Client: My starting design is a 67-residue minibinder: SEEERRSNYLIFSALVSAIAREEGEYDEEELEEAKEFFIDEAGPLDPRNYSERLVERIRRFFRRFLR
Its target is a phasin domain-containing protein from Betaproteobacteria: MSGFGHFARTALELEREIFKRGLLIGLDWQDPATMRALAHEALTCTTDCRLGLLRNHDAKARGRGELFALSEMMLDTMRQSAQVGVHTQGGPAWKAFGRALYEESARLGAGSSN

Predicted starting complex, target first:
């Protein structure tokens, strides 16, 4: 069974990796329409979709694929943190993307798909 | 680098979790077993280098135990 310290360390690594990909692909973390569209794409991109992006010769496409893979763990971390009271530290990008993921997951069926 | 290696492990873990969810219901023990089974082969790899066969083996891990 994982401990609270493990969740905190994983969240810090996730935030750092997410920030790097956002910089690579030029995301505007303060644009709500961009965040919603990105969250929708992340939640609907299957494993085959993600692998296709990761194998792309274009570095921005690879960055998008990595961001989508990391979003799976980000959403899971946020759900687990809420359940056990462990807070995640995060700057504006983590908060903006995490909120967009959570809200879009709810729109797609309360997190039953993806 | 160490940072790059840690990044690869995170993406590996995320991809195994995504595959498990796509293949159906699983418990946390099964997920951890899959990660432990494949970590030496896939965890250090750049995810761009995952073969189709490796991905299919991970999928079959969950299909054989859940379906």
How does the binder sit?

Consultant: Mostly on its first helix. There, L10, I11, S13 and A14 cover a nonpolar patch formed by target A69, L70 and M73. Binder R6 and R21 form salt bridges with target E13 and E72, respectively, and binder E22 hydrogen-bonds to target T47. A binder loop carrying R48 and Y50, together with helix 3, meets the target around D48, L51, L54 and R55. All structures and effects here are computed, and none is confirmed by experiment.

Client: What does the first step, L10->G in helix 1, do?

Consultant: Predicted affinity is much lower. The leucine rests against target L70, and with glycine the binder has no reliable placement. Glycine probably costs both nonpolar contact and helix stability.

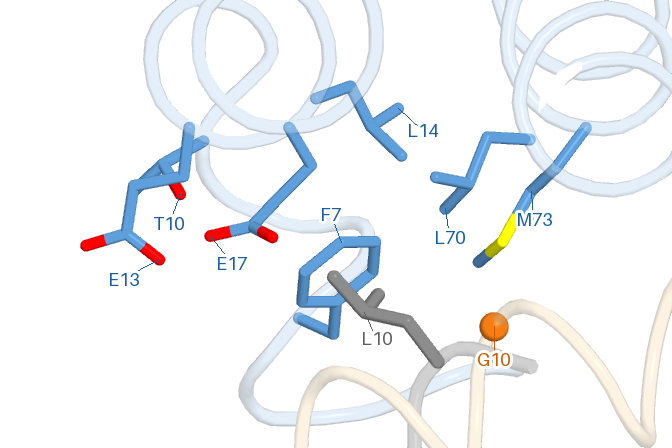
L10->G near target L14, L70 and M73, with the old side chain in gray, the new residue in orange and target residues in blue. In every panel, a dashed line is a polar contact in that particular model; a bond that most other predictions lack is treated as absent in the text.

Client: And R21->A, further along that binder helix?

Consultant: The predicted effect is strongly negative. Binder R21 pairs with target E72, despite lying near the positive target R50. Alanine cannot make that salt bridge, which may be why no convincing complex emerges.

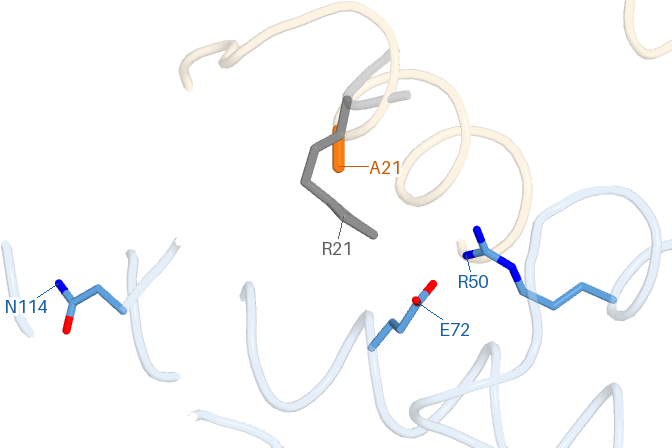
Binder R21->A beside target R50 and E72.

Client: What about E22->D next door?

Consultant: It lowers predicted affinity. The glutamate hydrogen-bonds to both the backbone and side chain of target T47, while the aspartate variant's position is uncertain. The charge is unchanged, so the shorter reach is a likely cause.

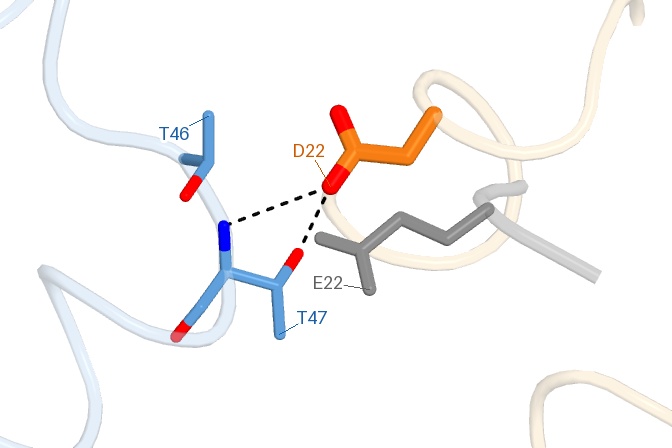
E22->D with target T46 and T47.

Client: How does R21->N fare in the binder?

Consultant: Predicted affinity falls a long way, and the docking becomes unclear. Asparagine is polar, but short and neutral. Taken with the alanine result, this suggests that target E72 needs a long, positive partner here.

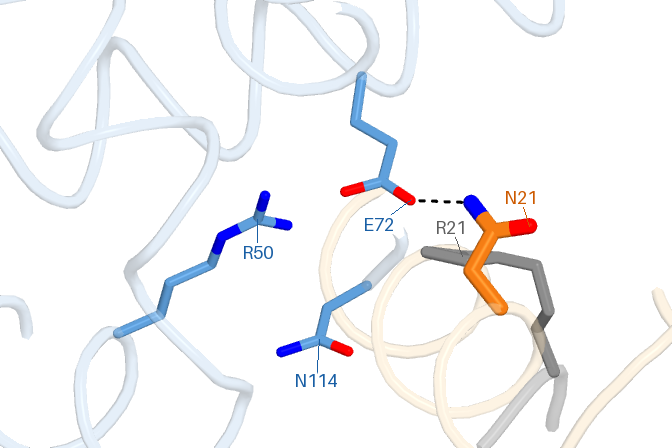
Binder R21->N near target R50 and E72.

Client: Next is S17->R, also in helix 1.

Consultant: The predicted effect is positive, so this becomes the baseline. Serine only grazes target E72, whereas arginine lies along target E72 and D76 and forms a salt bridge with D76. That apparently outweighs its closeness to target R79. Elsewhere, binder L10 gains contact with target L14 and binder I11 with target L54, while binder A18 eases off target E72 and binder E28 comes near the like-charged target D76.

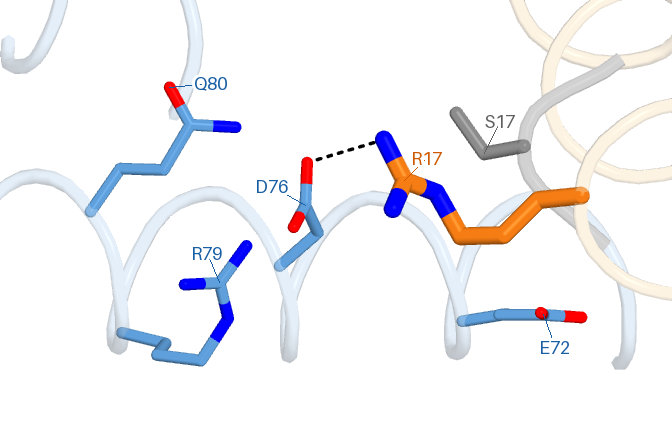
S17->R among target E72, D76, R79 and Q80.

Client: Suppose L15->Y and E22->D in helix 1 come together with R59->Y in helix 3?

Consultant: Predicted affinity is far lower. In the baseline, these residues respectively touch target L51, hydrogen-bond to target T47 and pair with target D48. The variant has no dependable pose. E22->D is unfavorable alone in the starting design, but its share here cannot be separated out.

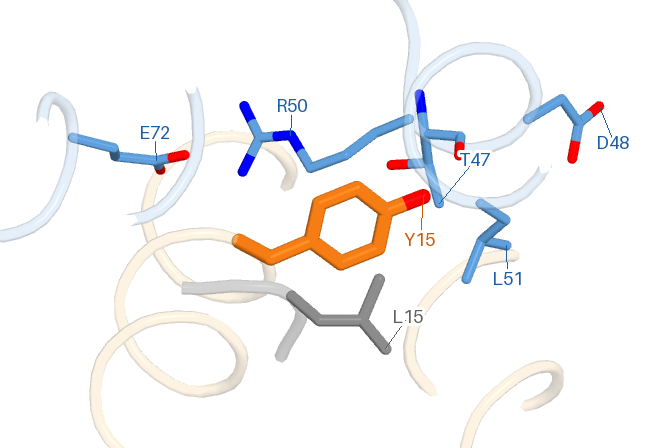
L15->Y laid onto the earlier design's pose, near target T47, R50 and L51.

Client: What does E52->R in helix 3 give?

Consultant: Higher predicted affinity, and the substitution is kept. Binder E52 forms a salt bridge with target R55 in the starting design but hardly reaches it in the baseline. Arginine puts a like charge near that same residue, so the contacts do not explain the gain.

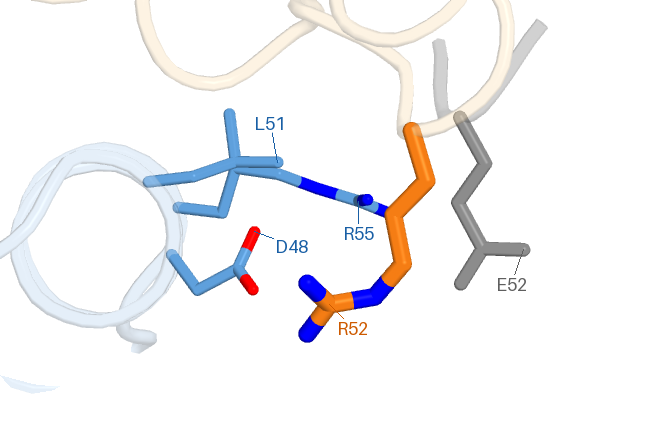
E52->R with target D48, L51 and R55.

Client: And R59->T, on the same helix?

Consultant: Here the predicted effect is negative. Arginine makes a salt bridge with target D48, while threonine keeps no lasting contact with the target. Losing that charge pair is the likely cost.

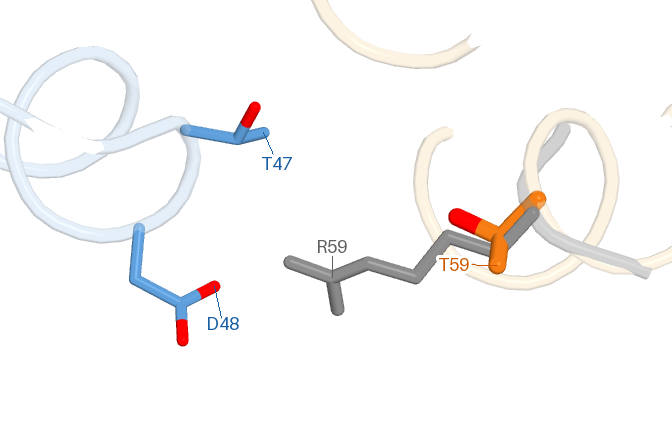
R59->T beside target T47 and D48.

Client: What happens with Y50->D in the binder's loop?

Consultant: Predicted affinity drops sharply. Tyrosine leans on target L51 and L54, and its backbone hydrogen-bonds to target R55. With aspartate, the binder cannot be placed with confidence. A small charged group presumably suits those leucines poorly.

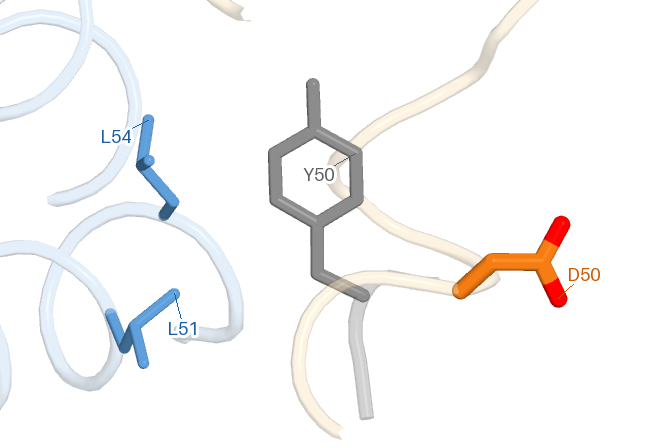
Y50->D next to target L51 and L54.

Client: Back in helix 1, how about A14->L?

Consultant: That has a large negative predicted effect. Alanine nestles against target A69 and M73, and the leucine variant finds no settled arrangement. The surface is nonpolar, but there seems to be too little room for leucine.

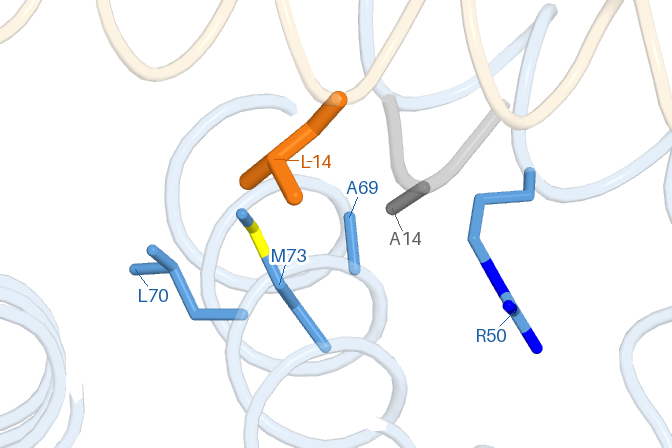
A14->L facing target A69, L70 and M73.

Client: And A14->Y?

Consultant: Predicted affinity is again much lower. Alanine's fit against target A69 and M73 gives way to an ill-defined complex, supporting the idea that bulk here holds the helices apart.

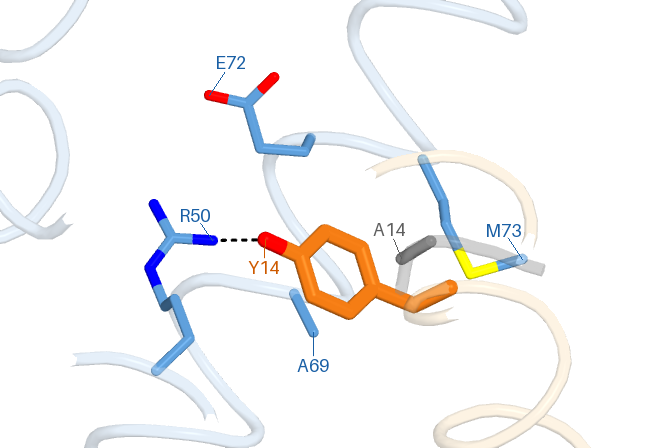
A14->Y near target A69, E72 and M73.

Client: The next step combines I11->R and A18->S in helix 1 with R48->A in the loop.

Consultant: The predicted effect is heavily negative. Binder I11 sits among target L54, E66, A69 and L70, binder A18 makes only faint contacts, and binder R48 lies against target R62. No trustworthy pose remains. Putting a charge into the largely nonpolar site of I11 is a plausible cause, though no substitution is isolated.

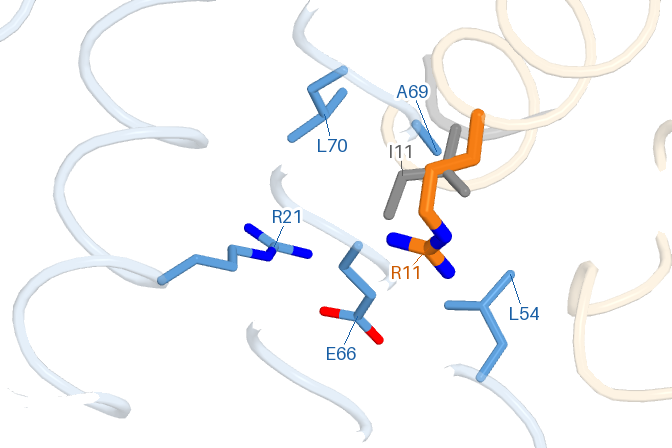
I11->R amid target L54, E66, A69 and L70.

Client: What about A14->G, with E36->R and I39->A in helix 2?

Consultant: Predicted affinity is higher, and all three enter the baseline. Glycine only brushes target A69, E72 and M73, and neither helix 2 position has a steady target contact before or after. Binder A18 now settles against target R50 and E72, while binder L10 loses target L70 and binder I11 loses target L54. Glycine might let the helix shift closer, but the credit belongs to the set.

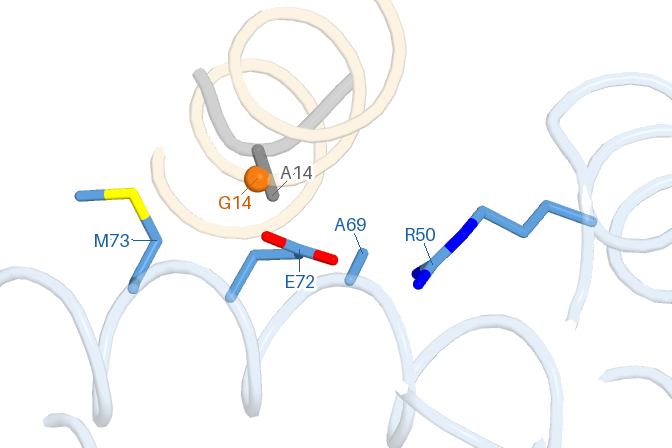
A14->G opposite target A69, E72 and M73.

Client: Then G14->L, R17->K and A18->T, all in helix 1?

Consultant: Together they leave predicted affinity far lower. The baseline has binder R17 bridging to target D76 and binder A18 tucked against target R50 and E72, while the variant's placement is unresolved. Crowding at binder position 14 would fit the earlier steps, though lysine and threonine may also contribute.

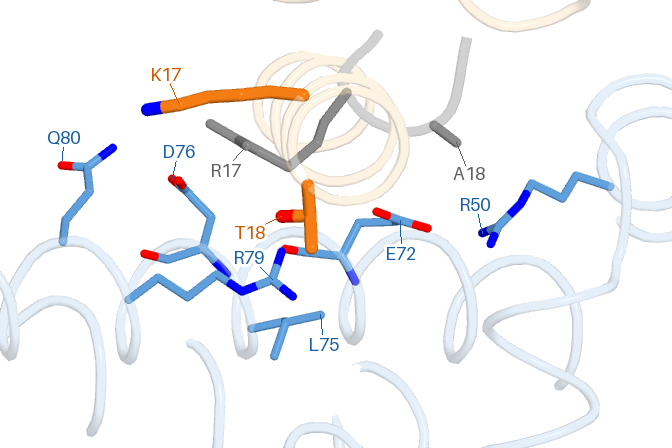
R17->K and A18->T laid onto the earlier design's pose, near target R50, E72 and D76.

Client: How do A18->E in helix 1, E28->L in helix 2 and Y50->E in the loop turn out?

Consultant: Their predicted effect is strongly negative, with no clear binding mode. One glutamate replaces the alanine beside the acidic target E72, and another replaces the ring against target L54. Either could plausibly hurt. Binder E28 only skims target Q80, but its substitution cannot be ruled out as a cause.

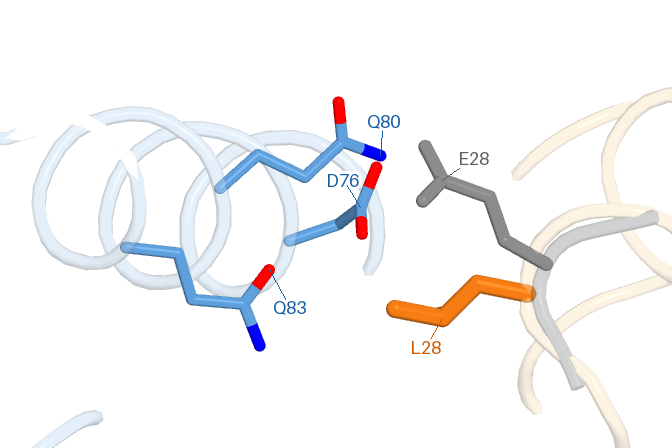
E28->L laid onto the earlier design's pose, with target D76, Q80 and Q83.

Client: And E28->R by itself?

Consultant: Predicted affinity rises, making this the baseline. Where glutamate scarcely meets target Q80, arginine rests against it and forms a salt bridge with target D76. Binder R17 adds a salt bridge to target E72, and binder L10 gains contact with target E13. This acidic stretch of the target appears to welcome more positive charge.

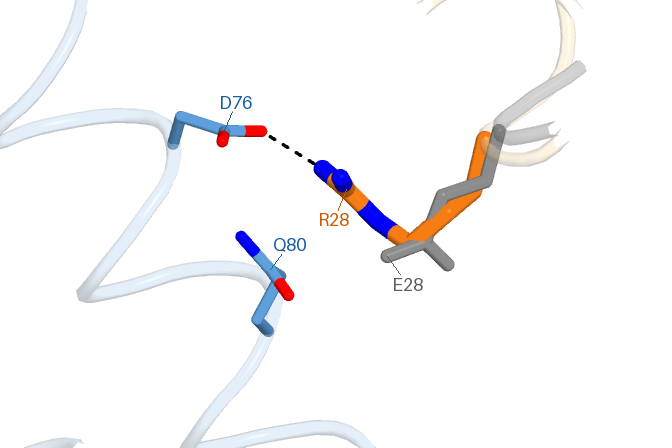
E28->R beside target D76 and Q80.

Client: Which design comes out best overall?

Consultant: The one carrying A14->G, S17->R, E28->R, E36->R, I39->A and E52->R. Its predicted affinity is much higher than the starting design's, and its interface is modelled with confidence. Its sequence is: SEEERRSNYLIFSGLVRAIAREEGEYDREELEEAKRFFADEAGPLDPRNYSRRLVERIRRFFRRFLR

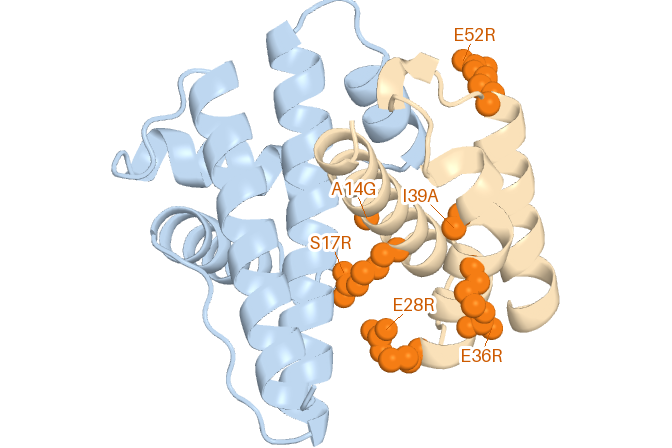
The whole final complex, with the target in pale blue, the binder in pale orange and the side chains that differ from the start as orange spheres.

Client: So what does this target want from a binder?

Consultant: The predictions favor long, positive side chains facing its acidic residues: binder R17, R21 and R28 around target E72 and D76, and binder R59 at target D48. They also favor glutamate over aspartate at binder position 22, probably to reach target T47, and arginine at binder position 52, for reasons the contacts leave open.

The nonpolar contacts come from binder L10 and I11 around target L70, and from binder Y50 against target L54, although I11 is only varied in combination. Binder position 14 does best when tiny, as alanine or glycine, and alanine seems to suit position 18, on weaker evidence.

The predictions argue against bulk at binder position 14, glycine at 10, an acidic residue at 50, and short, neutral replacements for the arginines at 21 and 59.